The surface this nanobody covers on YabP, a sporulation protein from Eubacteriales, has two parts: a set of strands with mixed hydrophobic and charged side chains, and a C-terminal tail that forms a loop and a short helix. Every structure and outcome here comes from computation, and none from an experiment.

Target sequence: MEKTQNTMSGHKLIMDARKEARITGVEKVISFEPDLVFLITEAGKMKITGKDMHMTNLDIEKGLLDLTGKVDCICYMTDKENGTFSIKRLFK

Starting nanobody, numbered sequentially along its chain: QVQLQESGGGLVQAGGSLRLSCAASGHTISNYHMGWFRQAPGKEREFVGAILAVGGITSYADSVKDRFTISRDNAKNTVYLEMNNLKPEDTAVYYCAAREVPTDLSSGPRGLLYWGQGTQVTVSS

Predicted complex (target, then binder):
Amino acid sequence: MEKTQNTMSGHKLIMDARKEARITGVEKVISFEPDLVFLITEAGKMKITGKDMHMTNLDIEKGLLDLTGKVDCICYMTDKENGTFSIKRLFK
Amino acid sequence: QVQLQESGGGLVQAGGSLRLSCAASGHTISNYHMGWFRQAPGKEREFVGAILAVGGITSYADSVKDRFTISRDNAKNTVYLEMNNLKPEDTAVYYCAAREVPTDLSSGPRGLLYWGQGTQVTVSS
């Protein structure tokens, strides 16, 4: 079990042509919207903004998230401030 | 499937306080974002506040900020809305909501969303 863990250890972001991305080390998907993705990763809280983003794979046990769409910004929130996140969108 | 049951509503005078409870059954709420909404007669349902599944992070509508507090008790599988300094404009049916944090795509990329039946809060002047 330990030896057959996800071979992509740790948190990585792999982006192809700014159209597809694979993110490893994902612990939780807090929000996934076409214009905003908010994740908890092994390396901290991660915010992705973009257009027409679509989740194409999710496996939290392996820590894996794949998406398509036009990525505009990738930010890590390492300070005490979590940034502006509209929590009410989670219930729409 | 999660079932949500609100309680604690009633009639209260302006300036008073009330605590609403939302008891969940079927699944534990530890993996759910929990929210409170309200709907006054003839108006659309509006966001009151929410508490995320992670880190105890809360957010509130401007109209209730500093007067309302959301907390969760995972051991009791319950979320609370403590309402202070109540005003007549807070009169509404209050609803609890639960949004699943997805672990795969089986429930979609956003997870399943559940709503409670609502509890009436009436604030008299």
């Amino acid at each position: 079990m330990e030896k057959t863990q996800n071979t992509m250890s740790g948190h990585k972001l792999i982006m192809d042509a700014r159209k597809e991305a694979r993110i490893t080390g994902v612990e939780k998907v807090i929000s996934f919207e076409p214009d905003l993705v908010f994740l908890i990763t092994e390396a901290g809280k991660m915010k992705i903004t973009g257009k027409d983003m679509h989740m194409t794979n999710l496996d939290i046990e392996k820590g894996l998230l794949d998406l398509t769409g036009k990525v505009d910004c990738i930010c890590y929130m390492t300070d005490k401030e979590n940034g502006t996140f509209s929590i009410k969108r989670l219930f729409k | 499937q999660v079932q949500l049951q609100e309680s604690g509503g009633g009639l209260v005078q302006a300036g008073g306080s009330l605590r609403l409870s939302c008891a969940a059954s079927g699944h534990t709420i530890s993996n759910y974002h929990m929210g409170w909404f309200r709907q006054a007669p003839g108006k659309e349902r509006e966001f009151v506040g929410a508490i995320l599944a992670v880190g105890g992070i809360t957010s509130y509508a401007d109209s209730v900020k500093d007067r309302f507090t959301i907390s969760r008790d995972n051991a009791k599988n319950t979320v609370y809305l403590e309402m202070n300094n109540l005003k007549p404009e807070d009169t509404a049916v209050y609803y609890c909501a639960a949004r699943e944090v997805p672990t795969d795509l089986s429930s979609g990329p956003r997870g399943l969303l559940y709503w409670g039946q609502g509890t009436q809060v009436t604030v008299s002047s």

At the start, the binder's CDR3 loop lies along the strands, while its CDR2 loop touches target I87 in the tail. Binder F37, A50, A97, R99 and L113 surround target F91. Each mutant is built on the incumbent, the best design so far, and compared with it.

## Mutant 1

Problem: Does the A98G, L105Y mutant gain or lose affinity?

Solution: It loses predicted affinity, so the starting design stays. Binder L105 rests against target M55, N57 and L58. Tyrosine trades the L58 packing for target T56, although its backbone hydrogen-bonds to that of L58. Binder position 98 only grazes target F91 either way. A poorer aromatic fit or a loop loosened by glycine could be responsible.

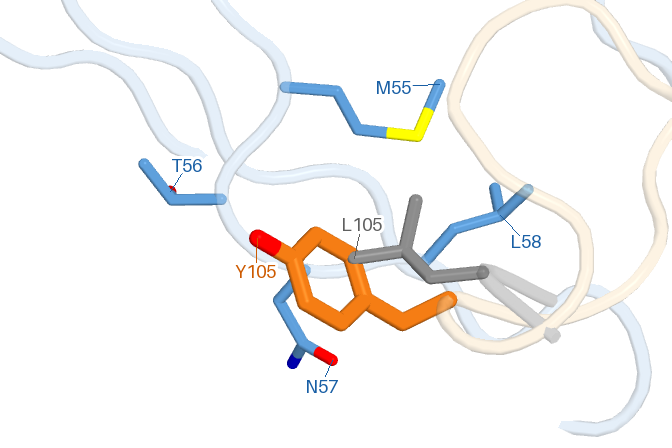
L105Y beside target M55, T56, N57 and L58, with the old side chain gray, the new one orange and target residues blue. Here and below, any dashes link polar atoms that lie close in one sampled model; the description keeps to bonds found in a majority of the models.

## Mutant 2

Problem: Briefly, what do G35Y, V54T, S59G and A98G do to binding?

Solution: They severely impair predicted binding and are dropped. In the incumbent, binder V54 touches target K28 and I30, binder S59 touches target I87, and binder G35 and A98 skim target F91. The mutant cannot be placed reliably, so crowding by the new tyrosine is only a guess.

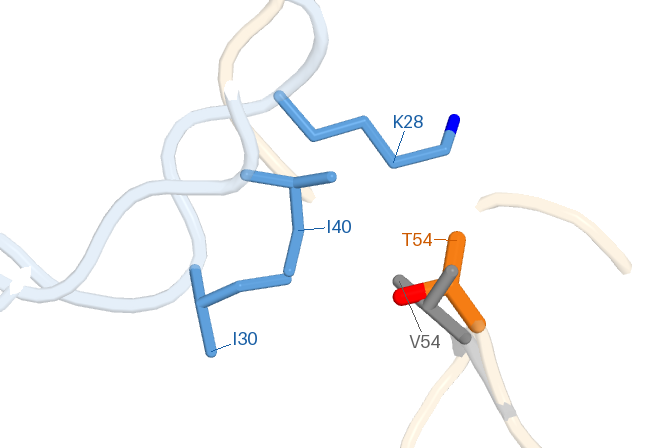
V54T, overlaid on the incumbent's pose, near target K28, I30 and I40.

## Mutant 3

Problem: Do L105Y and R110Y make the nanobody bind better?

Solution: No, it is predicted to bind far worse, and the incumbent stays. Binder R110 makes a salt bridge with target E33 and hydrogen-bonds to the backbone of target R89 and K92. This mutant has no dependable placement, whereas the earlier one carrying L105Y does, so suspicion falls on losing the charged arginine.

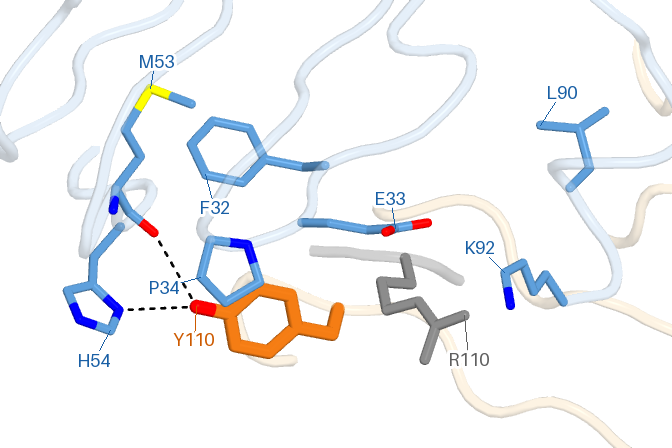
R110Y among target F32, E33, L90 and K92.

## Mutant 4

Problem: Do V101L and P109Q favour or disfavour binding?

Solution: They favour predicted binding, and this mutant becomes the incumbent. Binder V101 hardly reaches target V29, while the longer leucine settles against target K28. Binder Q109 keeps proline's contact with target M55, adds target F32 and H54, and hydrogen-bonds to the M55 backbone. Both substitutions extend the interface, so either may contribute.

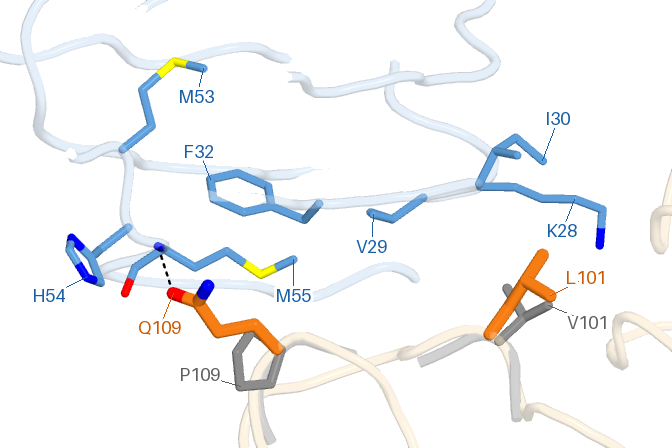
P109Q and V101L with target K28, V29, F32, H54 and M55.

## Mutant 5

Problem: What is the impact of T58D and R99N on binding strength?

Solution: Predicted strength decreases, and the pair is set aside. Binder N99 still touches target F91 but loses arginine's hydrogen bonds to the backbone of target L90 and K92, probably because it is too short. Binder position 58 goes from brushing target I87 to having no stable contact.

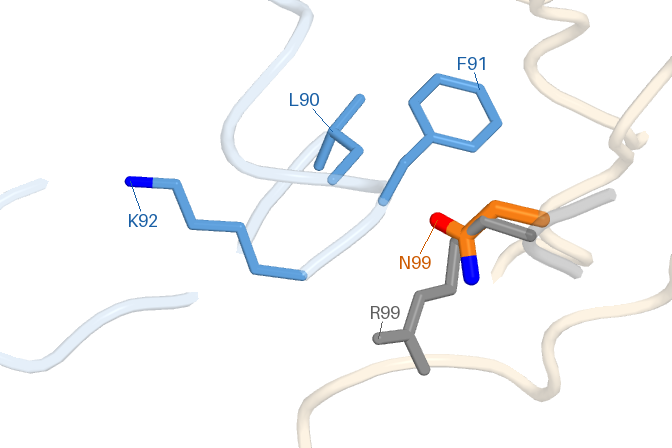
R99N beside target L90, F91 and K92.

## Mutant 6

Problem: How do A50L, L52Q, T58D and D104K change binding?

Solution: They boost predicted binding, and all four enter the incumbent. Binder L50 reaches target I87 and K88 as well as alanine's partner, F91. Binder Q52 stays against target I87 and adds a hydrogen bond to the target F85 backbone, which a leucine side chain cannot make.

Binder D58 now lies against target S86 and I87, hydrogen-bonding to the serine and the isoleucine's backbone. It makes no such contacts in mutant 5, so its role seems to depend on its neighbours. Binder K104 forms a salt bridge with target D59, where aspartate only skimmed target L58.

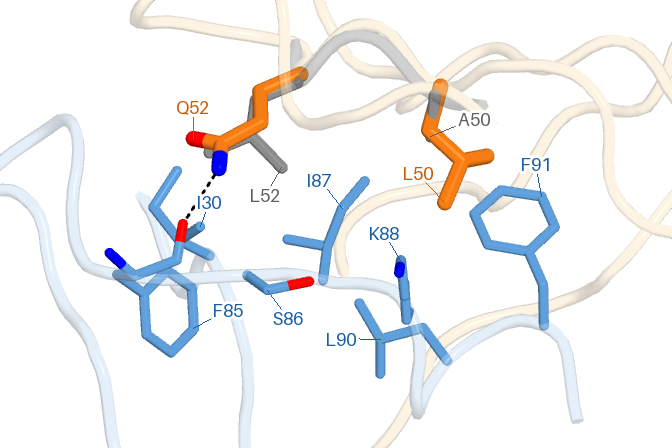
L52Q and A50L with target F85, I87, K88 and F91.

## Mutant 7

Problem: Is affinity gained or lost with N31R, L50V, P102T and R110S?

Solution: Predicted affinity falls sharply, and the incumbent holds. The substitutions alter binder N31, which hydrogen-bonds to target K28; binder L50, set against the tail; binder P102, against target V29 and L58; and binder R110, paired with target E33. With no trustworthy model of the mutant complex, the blame cannot be divided.

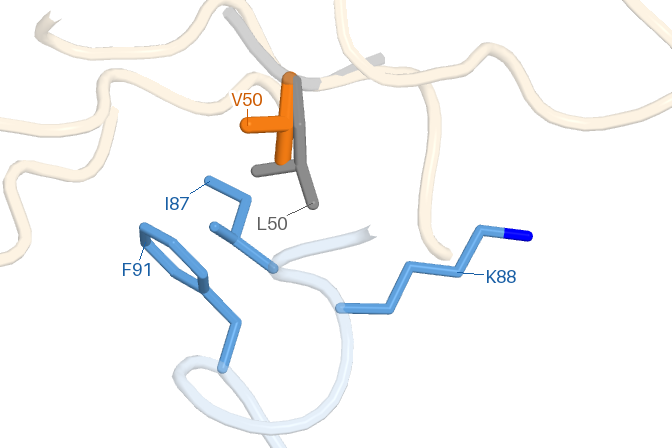
L50V, overlaid on the incumbent's pose, near target I87, K88 and F91.

## Mutant 8

Problem: In short, what do S30H and S59T mean for binding?

Solution: They impair predicted binding and are not kept. Binder position 30 only grazes target K28 with either residue. Binder T59 meets target T84, where serine skimmed target S86 and K88, but neighbouring binder D58 loses its hydrogen bonds to target S86 and I87. That looks like a poor trade.

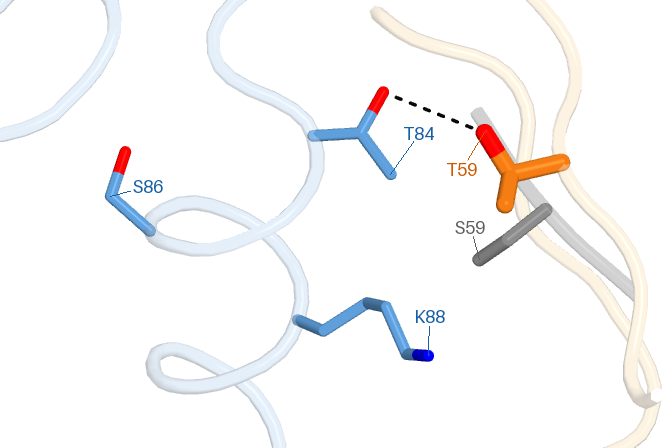
S59T beside target T84, S86 and K88.

## Mutant 9

Problem: Does the nanobody bind better with V54A and L113D?

Solution: No, modelled binding is far worse, so both are discarded. Binder position 54 still touches target K28, and binder 113 still touches target F91. However, aspartate puts a charge against a hydrophobic ring, which is probably costly. Binder L50 also loses target K88, and binder D58 its hydrogen bond to target S86.

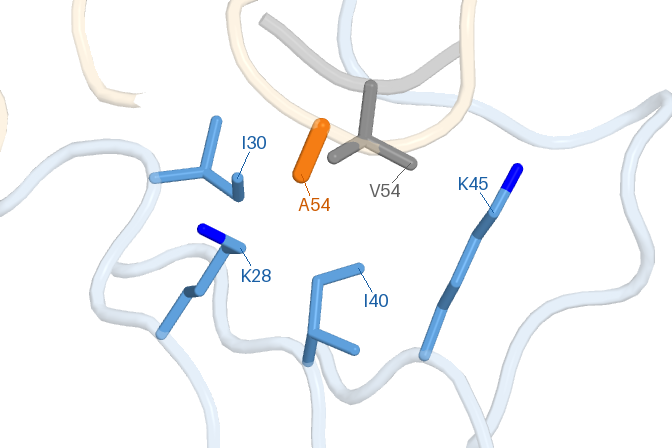
V54A near target K28, I30, I40 and K45.

## Mutant 10

Problem: Is binding favoured or disfavoured by R99W and Q109N?

Solution: It is strongly disfavoured in the prediction, and the incumbent remains. Binder W99 touches target L90 but gives up arginine's bond to that backbone and its contact with target F91. Binder N109, a carbon shorter than glutamine, still touches target M55 but loses the hydrogen bond there, along with target F32 and H54. Reach and a well-placed donor may matter at both sites.

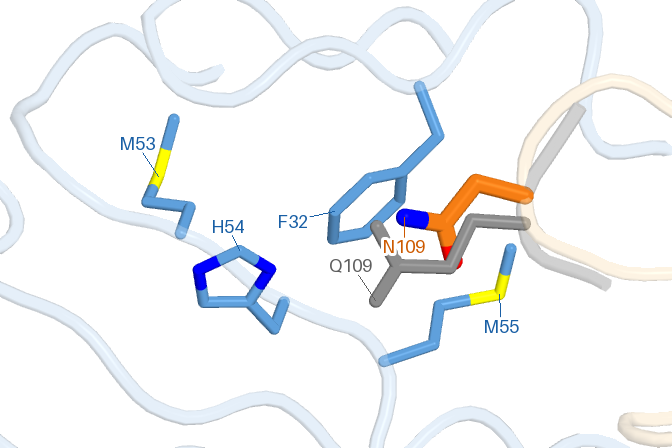
Q109N beside target F32, M53, H54 and M55.

## Mutant 11

Problem: How is binding strength affected by H33K, D58M, A98L and R110H?

Solution: Computed strength decreases steeply, and nothing carries forward. In the incumbent, binder H33 hydrogen-bonds to the target I30 backbone, binder D58 holds target S86 and I87, and binder R110 pairs with target E33. These polar anchors all change while binder position 98 gains bulk near target F91. No reliable complex emerges to show which matters most.

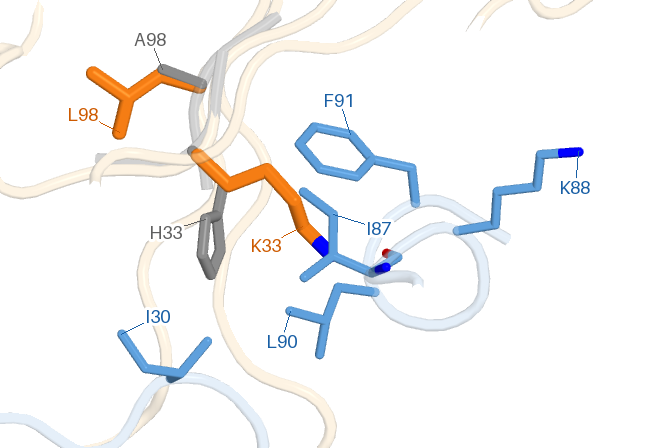
H33K and A98L, overlaid on the incumbent's pose, near target I30, I87 and F91.

## Mutant 12

Problem: How do P102L and Q109D change binding?

Solution: They erode predicted binding and are left behind. Binder L102 keeps target L58 but exchanges target V29 for M55. Binder D109 merely brushes target F32 and M55. Unlike glutamine, a charged aspartate side chain cannot donate a hydrogen bond to the M55 backbone, which may explain part of the loss.

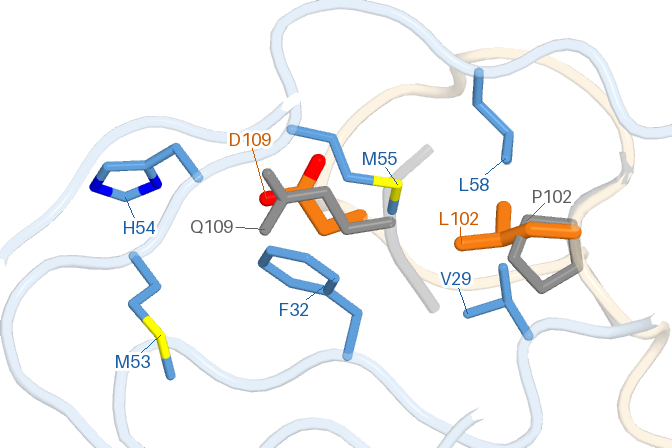
P102L and Q109D with target V29, F32, M55 and L58.

## Mutant 13

Problem: Does the D58T, L101P, P102A, T103I mutant gain or lose affinity?

Solution: It loses much of its predicted affinity, so the incumbent stands. Binder residues 101 to 103 normally run across target K28, V29, I30 and L58, ending in a backbone hydrogen bond with target I60. Moving the proline may reshape this stretch, and D58T risks the bonds to the tail, but the mutant's placement is too uncertain to tell.

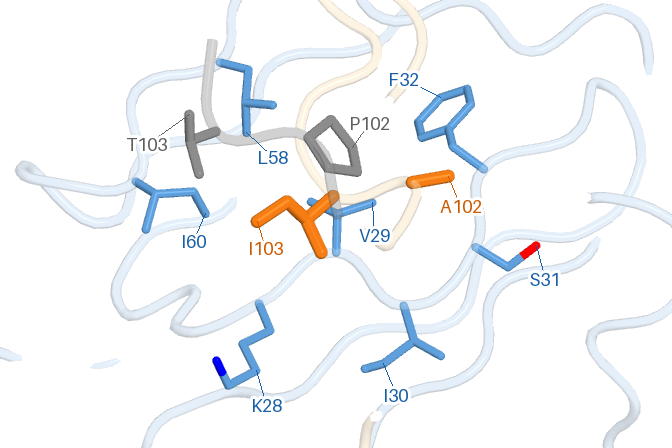
T103I and P102A, overlaid on the incumbent's pose, near target V29, L58 and I60.

## Mutant 14

Problem: Do Q52L and Q109P improve binding?

Solution: No, predicted binding is worse, and both glutamines stay. These substitutions restore starting residues. Binder L52 still touches target I87, and binder P109 target F32 and M55, but the hydrogen bonds to the backbone of target F85 and M55 vanish. Binder D58 also lets go of target S86. Packing alone seems to offer less here.

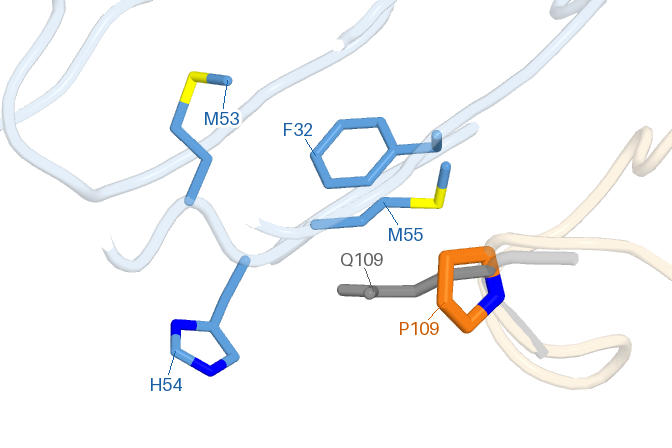
Q109P beside target F32, M53, H54 and M55.

## Mutant 15

Problem: Do N31D, Q52L, V54I and R99K favour or disfavour binding?

Solution: They heavily disfavour predicted binding and are rejected. Binder N31, Q52 and R99 hydrogen-bond to target K28, F85 and L90 respectively, and binder V54 leans on target K28. Several swaps look conservative, yet the mutant finds no convincing position, so its contacts cannot explain the drop.

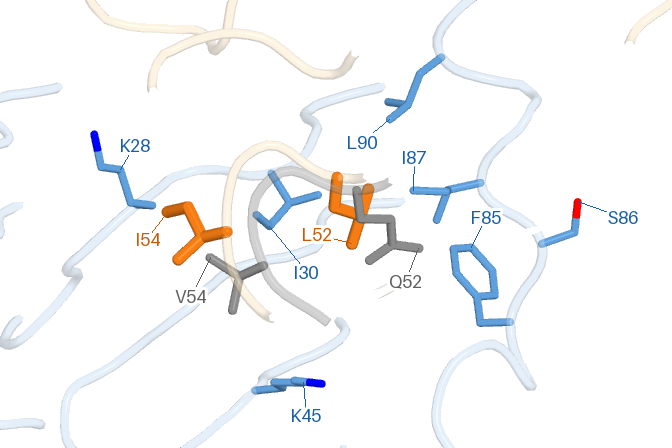
Q52L and V54I with target K28, I30, F85 and I87.

## Mutant 16

Problem: What impact do H33N and Q52L have on binding strength?

Solution: Predicted strength decreases greatly, and the incumbent is retained. Binder N33 keeps the hydrogen bond to the target I30 backbone but trades target I87 and F91 for L90. Binder L52 gains target I30 and F38 while losing its bond to target F85, and binder D58 releases target S86. New contacts elsewhere apparently fail to offset a looser hold on the tail.

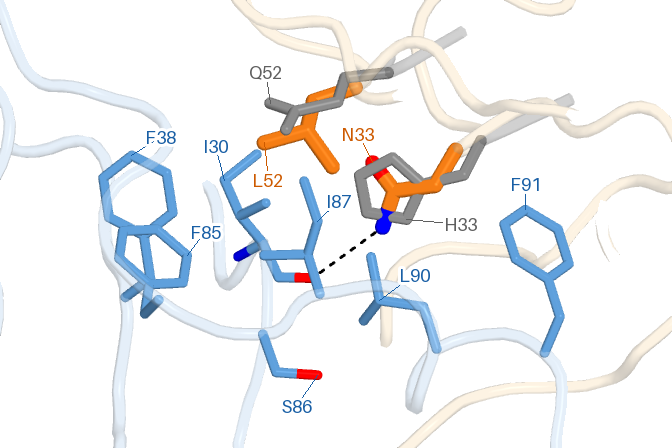
H33N and Q52L with target I30, F38, F85, I87, L90 and F91.

## The final design

Mutant 6 is the best overall, carrying A50L, L52Q, T58D, V101L, D104K and P109Q. It is predicted to bind far better than the start, with moderate confidence in the modelled interface.

Final sequence: QVQLQESGGGLVQAGGSLRLSCAASGHTISNYHMGWFRQAPGKEREFVGLIQAVGGIDSYADSVKDRFTISRDNAKNTVYLEMNNLKPEDTAVYYCAARELPTKLSSGQRGLLYWGQGTQVTVSS

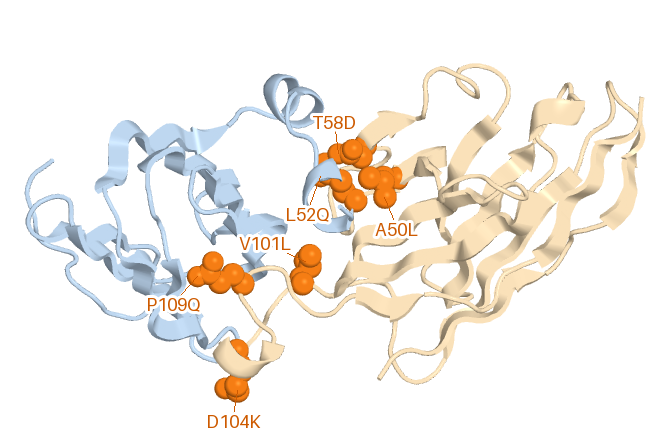
The final complex, with the target pale blue, the binder pale orange and side chains that differ from the start as orange spheres.

## What YabP wants from a binder

Because the substitutions come in groups, preferences at single positions are inferences. Around target I87 and F91, the predictions favour hydrophobic or ring-shaped side chains, supplied by binder H33, F37, L50 and L113. Along the strands, they favour binder L101, P102 and L105 for packing, with the backbone of binder T103 paired to target I60.

They also favour polar side chains that reach exposed backbone: binder Q52 to target F85, D58 to target I87, R99 to target L90 and Q109 to target M55. Positive charges at binder 104 and 110 complement target D59 and E33.

The changes to avoid are those that accompany predicted losses: replacing binder R99 or R110, shortening the binder's Q109, returning its Q52 to leucine, or placing an acid against target F91.